uS17 nanobody: step-by-step design notes

The target was the bacterial small ribosomal subunit protein uS17, a small, lysine-rich protein that binds ribosomal RNA. The chain used here may be a single domain of it. The binder was a nanobody (VHH) of 120 residues, and both chains are numbered sequentially from their first residue. Everything below, structures and binding outcomes alike, was computed; nothing was measured.

Target sequence: MERGQRKVRIGTVVSNKMQKTIVVAVEDKFRHPLYGKIVKRTKKYKVHDENNICNVGDVVKIMETRPLSKEKRWRLVEVIKKAE

Starting nanobody: QVQLVETGGGLVQAGGSLRLSCAASGNIDSFYLLGWFRQAPGKQRELVAAIINGVFIHYADSVKGRFTISRDNTKGSVYLQMNSLKPEDTAVYYCAALEVNENGDARYYWGRGTQVTVSS

Modelled complex:
């Protein structure tokens, strides 16, 4: 039984060297549980790009998906801004 | 909003070096990308080197090992040290900054460009 809603993130493409796969840097913000301050953390995600349309520097929207491989659990939704 | 001013271009012999500078208005630590693109005549603009999300450094394969990107947060500047220059590096070099707001709206800002010409 599939549960919940798929997570969506916005990030910047940092690699497109693999076929149908980009690496996207996403800045996460969360409230520090002890101090209450907003803390920033950047993570990299392997993201499926079926048509190889993304270039490094593009801003993209990505969505959580069922695992396509051990490390690839995200899919490209759209390119928000091309680096051009 | 964001202003970018490039300096340091010019004419240099193959094998030589140049250092490009870009003065950026605002807090350069906040940009999702800060770096350098170039465009040769008749070609598409291409990414040369960038600092992405303040932490990831990217170089185009054609410049790896020869070019080094750096920044000075105190001066609000980003630099491109270009060594072992080749005629193929001849292009207009543009400083670029990517701003992404809280709503996910993204905007690239571009400098006017500085010409780099490498003679053989």
């Amino acid at each position: 039984m599939e549960r919940g809603q798929r997570k969506v993130r916005i990030g910047t493409v940092v690699s497109n060297k693999m076929q149908k796969t980009i690496v996207v840097a996403v800045e996460d913000k969360f409230r520090h549980p002890l101090y209450g301050k907003i803390v920033k953390r950047t993570k990299k995600y392997k993201v499926h790009d079926e048509n190889n349309i993304c270039n490094v520097g593009d801003v993209v929207k990505i969505m959580e998906t069922r695992p396509l491989s051990k490390e690839k659990r995200w899919r490209l939704v759209e390119v928000i801004k091309k680096a051009e | 909003q964001v202003q970018l001013v490039e300096t340091g271009g010019g004419l240099v012999q193959a094998g030589g070096s140049l250092r490009l500078s870009c003065a950026a208005s605002g807090n350069i630590d906040s940009f999702y990308l800060l770096g350098w693109f170039r465009q040769a005549p008749g070609k598409q603009r291409e990414l040369v080197a960038a600092i992405i999300n303040g932490v990831f450094i990217h170089y185009a394969d054609s410049v790896k090992g020869r070019f080094t990107i750096s920044r000075d947060n105190t001066k609000g500047s980003v630099y491109l040290q270009m060594n072992s220059l080749k005629p193929e590096d001849t292009a207009v070099y543009y400083c670029a900054a990517l701003e992404v707001n809280e709503n996910g709206d993204a905007r690239y800002y571009w400098g006017r460009g500085t010409q780099v010409t490498v003679s053989s």

In the modelled complex, the starting design lay across a strand-rich face of uS17. The middle of that face was mostly small and nonpolar, with the target's Val14, Ala25, Val56 and Val59 beside Thr12 and Thr42. Charged residues ringed it: Lys17, Lys44, Lys81 and Lys82, with Glu27 and Glu84 as the acidic exceptions. From the binder's CDR2, Ile52 sat against Thr12 and Val14, Asn53 against Thr42, Phe56 against Val14, Ala25, Thr42 and Lys44, and His58 against Val56. In CDR1, Tyr32 hydrogen-bonded to Glu27. In CDR3, Leu98 rested on Val59, Ala106 on Val59 and Lys81, and Tyr108 on Ala83, with a further hydrogen bond to the backbone of Gly57. The framework helped too: Phe37 touched Ala83, Leu47 touched Val56, Trp110 touched Glu84, and Asp61 formed a salt bridge with Lys17, although the binder's own Lys64 placed a like charge near that same lysine.

Each step below edited the best design so far, called the parent.

The first step made Ile52Leu/Phe56Trp, two CDR2 edits. In the parent, Ile52 lay on Thr12 and Val14, while Phe56 covered Val14, Ala25, Thr42 and Lys44. Here is the call for Ile52Leu/Phe56Trp: predicted binding was far down, and the parent stayed. Neither new side chain could be placed with confidence. Tryptophan is bulkier than phenylalanine and may have been too large for the spot, but the edits came together, so the blame can't be divided.

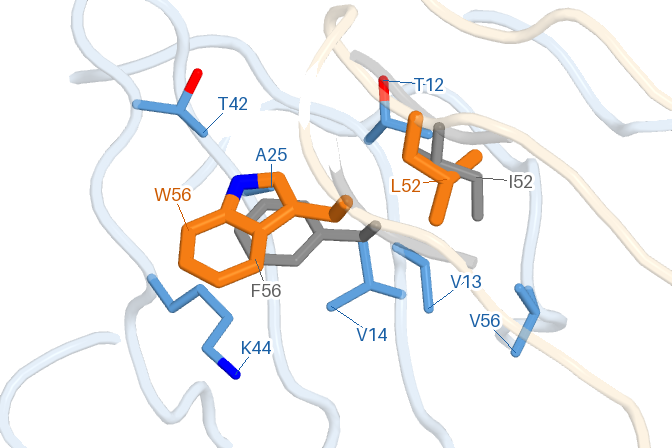
Close-up of Ile52Leu/Phe56Trp, with the old side chains in gray, the new ones in orange and the target's residues, among them Thr12, Val14, Ala25 and Thr42, in blue. Each close-up shows one of several predicted models, with close polar atoms joined by dashes; some don't hold up in repeat predictions, and the text doesn't count them.

The next step was Phe56Tyr/His58Thr, again in CDR2. Phe56 had the contacts just described, and His58 rested on Val56. Once Phe56Tyr/His58Thr was introduced, the predicted interaction persisted essentially unaltered, and the parent was kept. Tyr56 still lay on Ala25, Thr42 and Lys44 and gained a hydrogen bond to the backbone of Thr42, but it no longer touched Val14. Thr58 left Val56 and hydrogen-bonded to the backbone of Val14. The new polar contacts may simply have paid for the nonpolar ones that were lost.

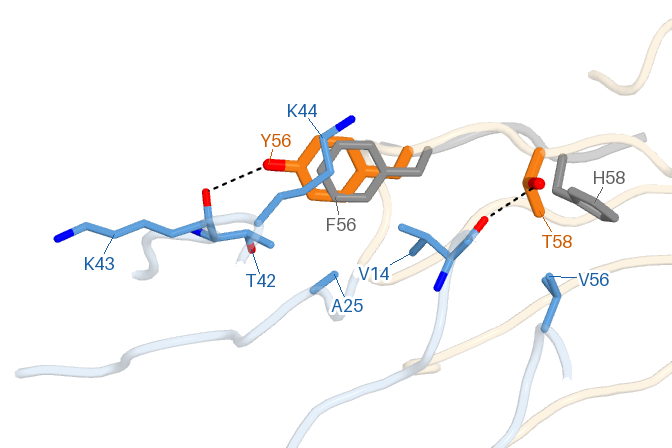
Close-up of Phe56Tyr/His58Thr, with target residues including Val14, Thr42, Lys44 and Val56.

His58Ala came next, as a single edit at the end of CDR2, where the histidine ring lay against Val56. Record for His58Ala, standing against the parent: it was predicted to outperform it, and it became the new parent. Alanine made only light contact with Val14 and Val56, so the gain did not come from a larger contact. A likely reason is that a small nonpolar side chain suits a spot beside two valines better than a polar ring does.

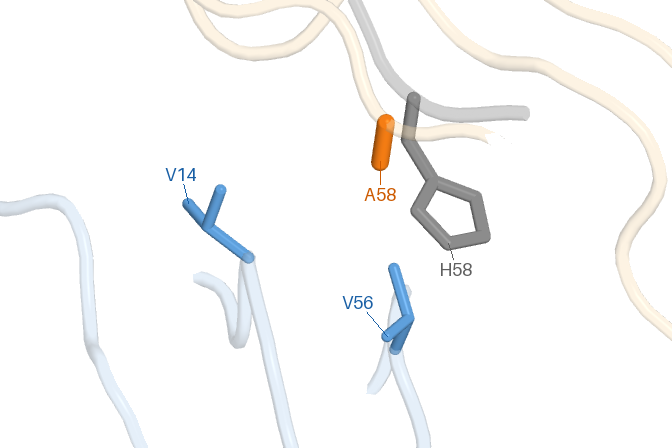
Close-up of His58Ala, with the target's Val14 and Val56.

The following step turned to CDR3 with Glu99Tyr/Asn103Arg. Neither Glu99 nor Asn103 had a steady contact with the target. With Glu99Tyr/Asn103Arg made, the binder was predicted to bind the target worse, so the parent stayed. The new tyrosine and arginine found no steady contact either. The contacts therefore don't explain the drop, and the pair doesn't show which edit caused it.

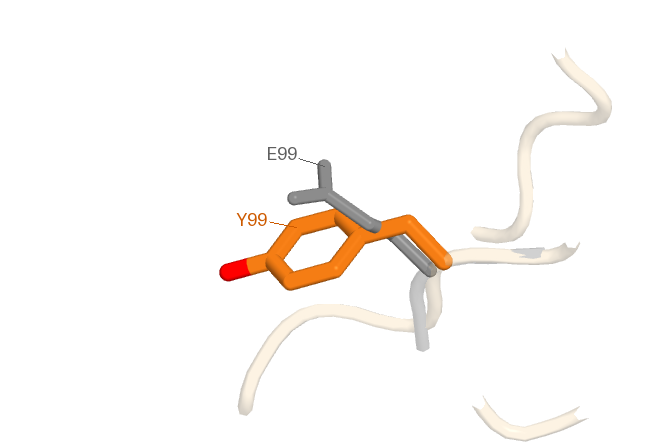
Close-up of Glu99Tyr, where no target residue is close enough to be drawn.

Leu33Ile/Tyr108Arg paired a CDR1 edit with a CDR3 edit. Leu33 only grazed Gly57. Tyr108 hydrogen-bonded to the backbone of Gly57 and lay on Lys82 and Ala83. So here's the deal with the Leu33Ile/Tyr108Arg variant: it was predicted to bind the target far worse, and the parent was retained. Neither new residue had a dependable placement. Arginine has neither the aromatic ring nor the hydroxyl of tyrosine, which may have mattered here, though the change at Leu33 was not tested separately.

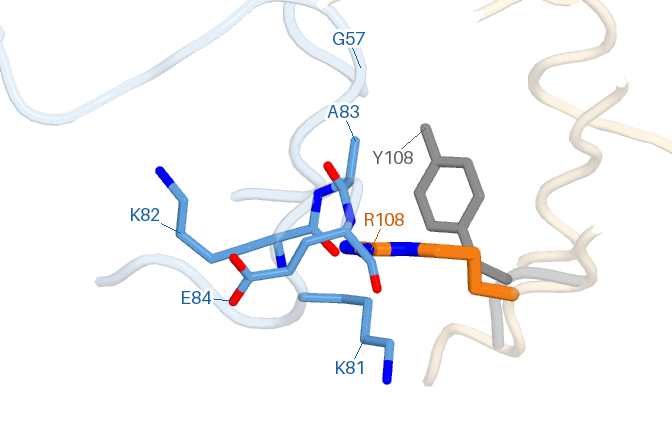
Close-up of Tyr108Arg, laid onto the earlier design's pose, with target residues including Gly57, Lys82 and Ala83.

Leu98His was a single edit in CDR3, where Leu98 sat on Val59. Here is the call for Leu98His: predicted binding was far down, and the parent was unchanged. The histidine could not be positioned reliably. The probable reason is polarity, since a nonpolar side chain facing a valine had been swapped for a polar one.

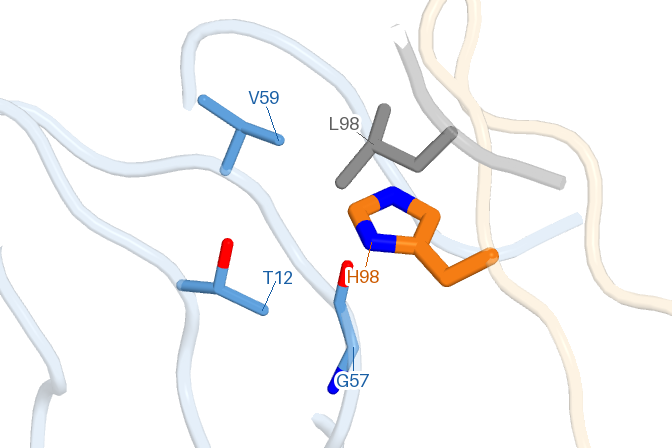
Close-up of Leu98His, with the target's Thr12, Gly57 and Val59.

The same position was edited again with Leu98Tyr, starting from the same leucine contact with Val59. Once Leu98Tyr was introduced, the predicted interaction weakened greatly, and the parent carried on. No trustworthy placement emerged for the tyrosine. It is larger than leucine and carries a polar hydroxyl, so a poor fit against Val59 is a reasonable guess.

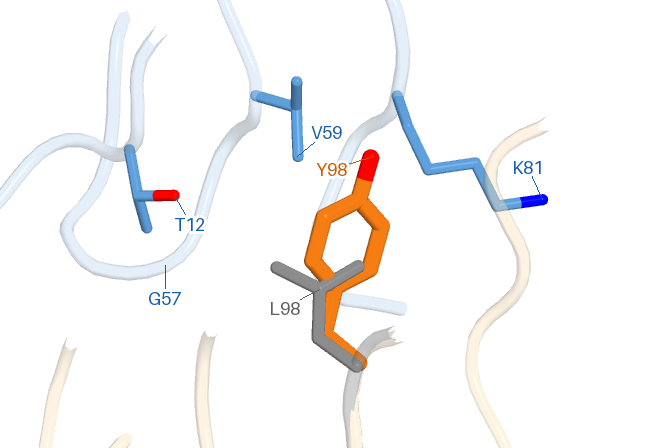
Close-up of Leu98Tyr, laid onto the earlier design's pose, with target residues including Gly57, Val59 and Lys81.

Phe56Tyr was then made alone, on the parent that already had Ala58. Phe56 still covered Val14, Ala25, Thr42 and Lys44. Record for Phe56Tyr, standing against the parent: it was predicted to match it, so the parent was kept. Tyr56 held all four contacts and added a hydrogen bond to the backbone of Thr42, while Tyr108, elsewhere in the binder, lost its contact with Lys82. The ring seems to do most of the work at position 56, with the added hydroxyl tolerated.

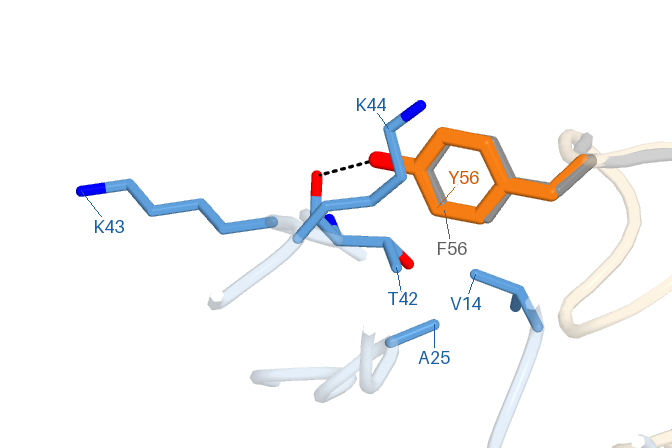
Close-up of Phe56Tyr, with target residues including Val14, Ala25, Thr42 and Lys44.

Val100Ala trimmed a CDR3 side chain that made only slight contact with Val59. With Val100Ala made, the binder was predicted to bind the target much worse, and the parent stayed in place. The model gave no reliable position for Ala100. Alanine is smaller and offers less nonpolar surface, but so light a contact does not account for so large a loss.

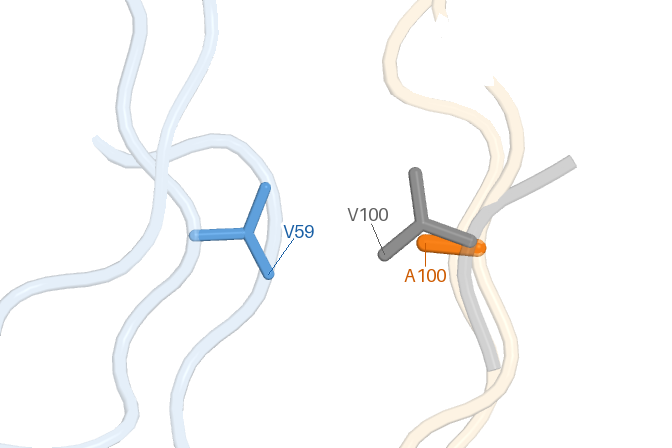
Close-up of Val100Ala, with the target's Val59.

Tyr32Met/Leu33Arg changed two neighbours in CDR1. Tyr32 hydrogen-bonded to Glu27, and Leu33 lightly touched Gly57. So here's the deal with the Tyr32Met/Leu33Arg variant: it was predicted to bind the target far worse, and the parent was not replaced. Both new side chains lacked a credible placement. Methionine cannot make tyrosine's hydrogen bond, which may be part of the story, but the arginine beside it could equally be responsible.

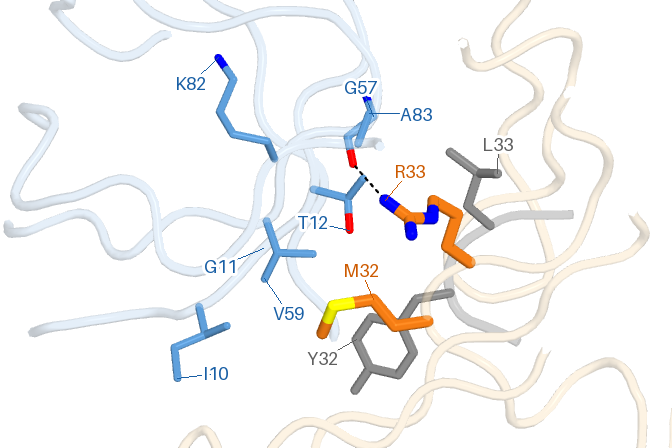
Close-up of Tyr32Met/Leu33Arg, with target residues including Thr12, Gly57, Val59 and Ala83.

Tyr32His/Tyr108Glu replaced two tyrosines at once, the one bonded to Glu27 and the one that bonded to the backbone of Gly57 and lay on Lys82 and Ala83. Here is the call for Tyr32His/Tyr108Glu: predicted binding was far down, and the parent held. Neither replacement settled into a clear position. Glutamate could in principle have attracted the nearby lysines, yet any such benefit did not rescue the design, perhaps because the aromatic ring was gone. The share due to Tyr32His is unknown.

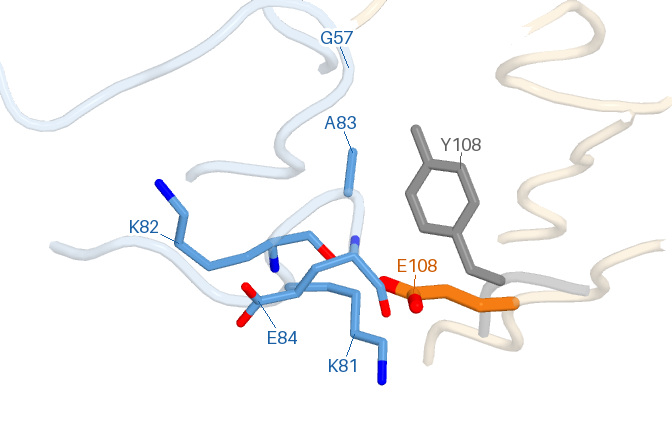
Close-up of Tyr108Glu, laid onto the earlier design's pose, with target residues including Gly57, Lys82 and Ala83.

Tyr32Val/Ile52Thr joined a CDR1 edit to a CDR2 edit. Tyr32 had its hydrogen bond to Glu27, and Ile52 lay on Thr12 and Val14. Once Tyr32Val/Ile52Thr was introduced, the predicted interaction weakened greatly, leaving the parent as it was. The new residues could not be located with any certainty. Valine cannot make the hydrogen bond, and threonine is more polar than isoleucine; either loss could have contributed.

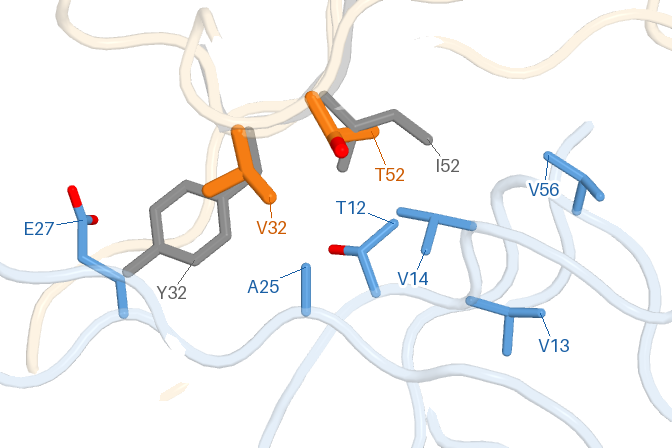
Close-up of Tyr32Val/Ile52Thr, with target residues including Thr12, Val14 and Glu27.

Asn53Leu/Phe56Tyr returned to CDR2. Asn53 touched only Thr42, while Phe56 covered Val14, Ala25, Thr42 and Lys44. Record for Asn53Leu/Phe56Tyr, standing against the parent: it was predicted to outperform it, and both edits were carried forward. Leu53 reached Ala25, Val26, Glu27 and Thr42. Tyr56 kept Ala25, Thr42 and Lys44 and hydrogen-bonded to Thr42, but gave up Val14. Val55 lost its contact with Thr42, and Tyr108 lost Lys82. Since Phe56Tyr alone had been flat, the gain probably depended on the leucine and its larger nonpolar surface.

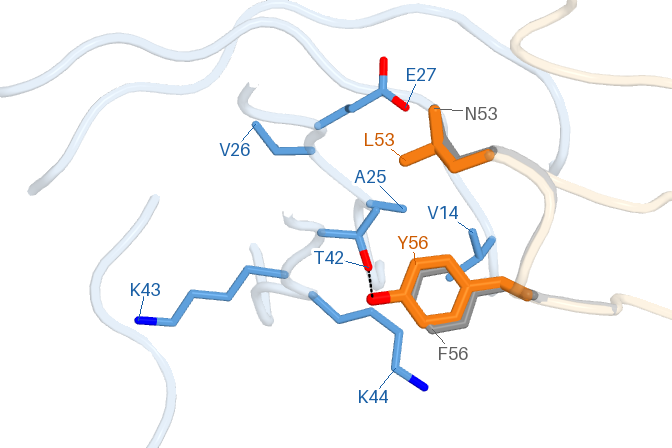
Close-up of Asn53Leu/Phe56Tyr, with target residues including Ala25, Val26, Glu27 and Thr42.

Gly54Arg/Ala106Pro edited CDR2 and CDR3 together. Gly54 had no steady contact, and Ala106 rested on Val59 and Lys81. With Gly54Arg/Ala106Pro made, the binder was predicted to bind the target better, and this became the parent. Arg54 formed a salt bridge with Glu27, and Pro106 kept its two contacts while adding Ile80. Opposite charges at Glu27 offer a sensible explanation, but the proline may have helped as much or more.

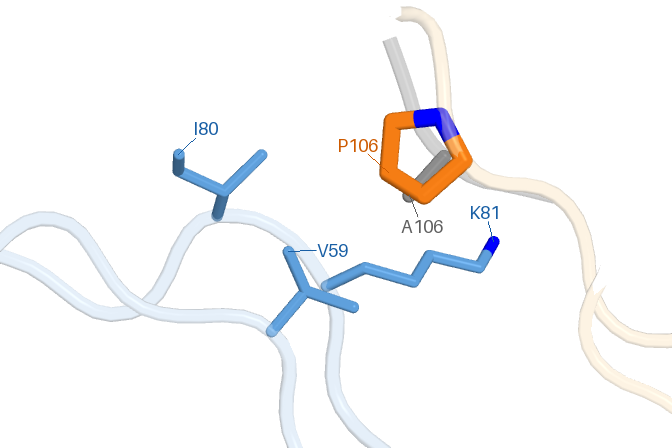
Close-up of Ala106Pro, with the target's Val59, Ile80 and Lys81.

Leu98Gly/Tyr108Pro altered two CDR3 positions. Leu98 sat on Val59; Tyr108 lay on Ala83 and hydrogen-bonded to the backbone of Gly57. So here's the deal with the Leu98Gly/Tyr108Pro variant: it was predicted to bind the target far worse, and the parent remained. Neither glycine nor proline had a position worth trusting. Together the edits removed a nonpolar side chain and an aromatic one, which probably left too little to hold this part of the interface.

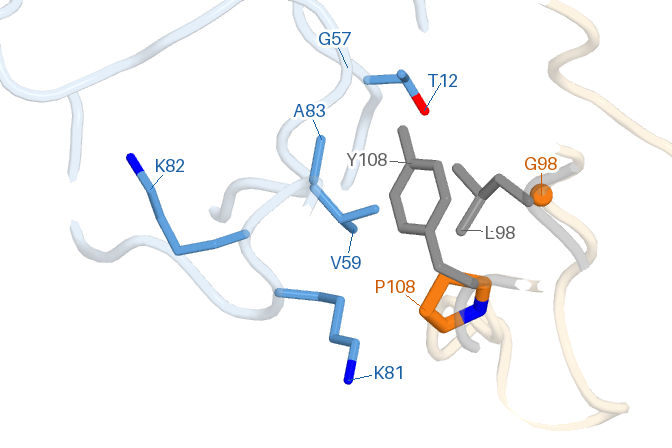
Close-up of Leu98Gly/Tyr108Pro, laid onto the earlier design's pose, with target residues including Gly57, Val59 and Ala83.

Ile57Thr/Asn103Arg touched CDR2 and CDR3 at positions where neither old residue had a steady contact. Here is the call for Ile57Thr/Asn103Arg: predicted binding was flat, and the parent was kept. The new threonine and arginine made no steady contact either, which fits the lack of change. It also makes Asn103Arg a less likely culprit in the earlier pair with Glu99Tyr, though the parent had changed in between.

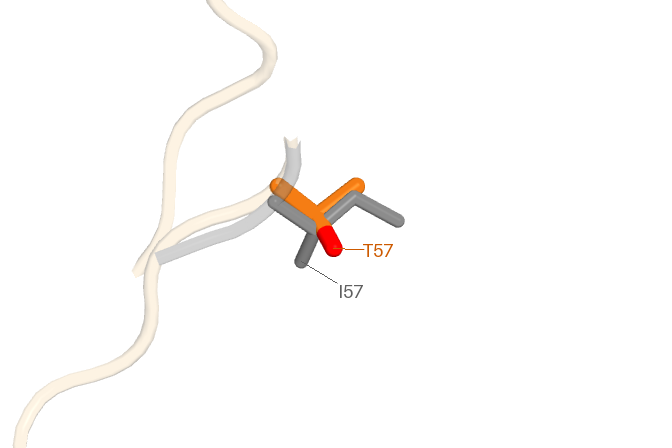
Close-up of Ile57Thr, where no target residue is close enough to be drawn.

Tyr108Trp tested another aromatic side chain, alone, where Tyr108 bonded to the backbone of Gly57 and lay on Ala83. Once Tyr108Trp was introduced, the predicted interaction weakened greatly, and the parent survived. The tryptophan had no convincing placement. An aromatic ring is evidently not enough by itself in the model; tryptophan is larger and lacks the tyrosine hydroxyl.

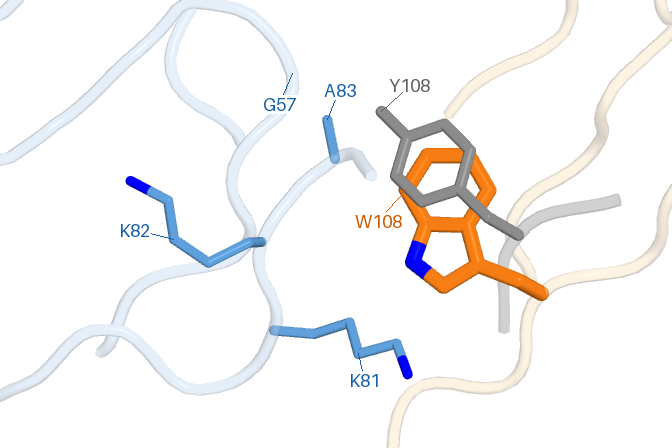
Close-up of Tyr108Trp, with the target's Gly57, Lys81, Lys82 and Ala83.

Leu53Asn/Val100Ile put the original asparagine back at position 53 and enlarged Val100. Leu53 touched Ala25, Val26, Glu27 and Thr42, while Val100 now had no steady contact. Record for Leu53Asn/Val100Ile, standing against the parent: it was predicted to match it, so the parent stayed. Asn53 kept only Ala25 and Thr42, and Tyr56 lost its hydrogen bond to Thr42, but Ile100 gained Val59 and Tyr32 came to rest on Glu27. The extra nonpolar contact from isoleucine may have offset what was lost, or Leu53 may matter less than it first appeared.

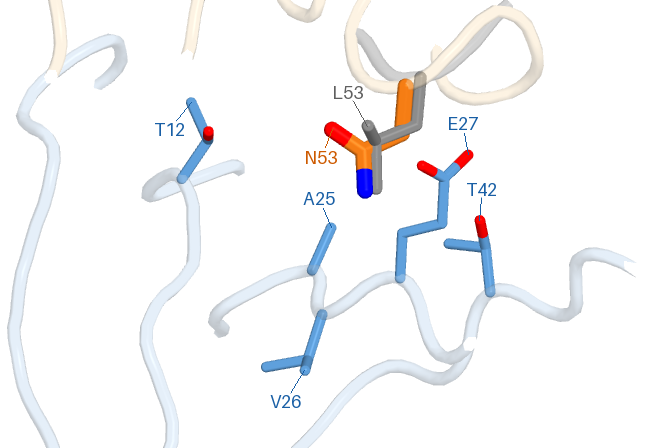
Close-up of Leu53Asn, with target residues including Ala25, Val26, Glu27 and Thr42.

Leu53Lys changed the same leucine, with the same four contacts, to a charged residue. With Leu53Lys made, the binder was predicted to bind the target much worse, and the parent stood. No firm position was found for the lysine. Placing a positive charge where a nonpolar side chain had sat is the likely problem.

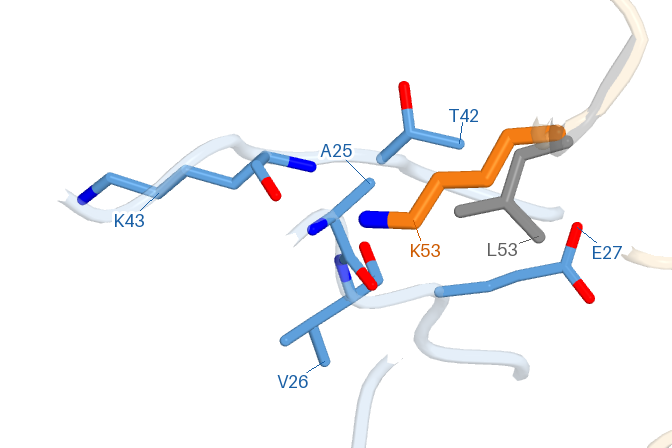
Close-up of Leu53Lys, laid onto the earlier design's pose, with target residues including Ala25, Val26, Glu27 and Thr42.

The best design was therefore the parent left by Gly54Arg/Ala106Pro. It differed from the start by Asn53Leu/Gly54Arg/Phe56Tyr/His58Ala/Ala106Pro and was predicted to bind far better than the start, with moderate confidence in its modelled interface.

Best design: QVQLVETGGGLVQAGGSLRLSCAASGNIDSFYLLGWFRQAPGKQRELVAAIILRVYIAYADSVKGRFTISRDNTKGSVYLQMNSLKPEDTAVYYCAALEVNENGDPRYYWGRGTQVTVSS

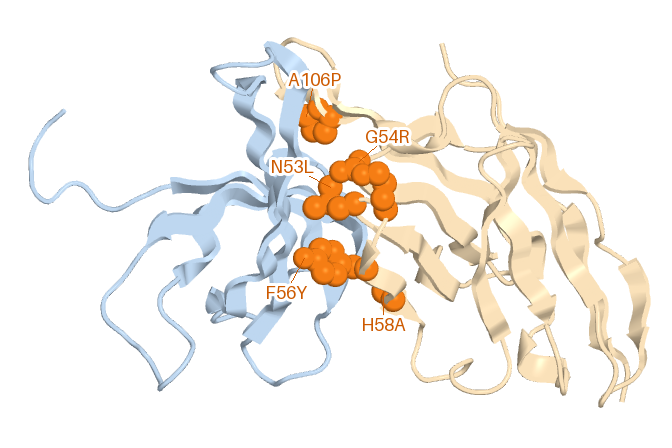
The whole complex, with the target in pale blue, the binder in pale orange and the side chains that differ from the start as orange spheres.

For this face of uS17, the predictions favored a nonpolar centre with a few well-placed polar and charged contacts around it. Leu98 was the clearest anchor: against Val59, histidine and tyrosine each failed alone, and glycine failed in a pair. Tyr108 was just as demanding. Tryptophan failed alone, and arginine, glutamate and proline failed in pairs, so both the ring and the hydroxyl are worth keeping. Val100 should not be cut to alanine, even though its contact looked minor; isoleucine was tolerated in a pair.

In CDR2, position 56 wanted a phenylalanine or tyrosine over Ala25, Thr42 and Lys44, with tryptophan doubtful because it was tried only alongside Ile52Leu. Position 58 favored a small nonpolar alanine near Val14 and Val56. Leucine looked useful at position 53 and lysine should be avoided, but the flat result with asparagine and Ile100 leaves the leucine's exact value open. Ile52 and Tyr32 are best left alone, since every pair that changed either one did badly, though neither was tested by itself. An arginine at position 54 facing Glu27 and a proline at position 106 against Val59, Ile80 and Lys81 are promising as a pair, with their separate shares unknown. Away from the contacts, Glu99Tyr is best avoided with some caution, while Asn103Arg appeared harmless beside Ile57Thr.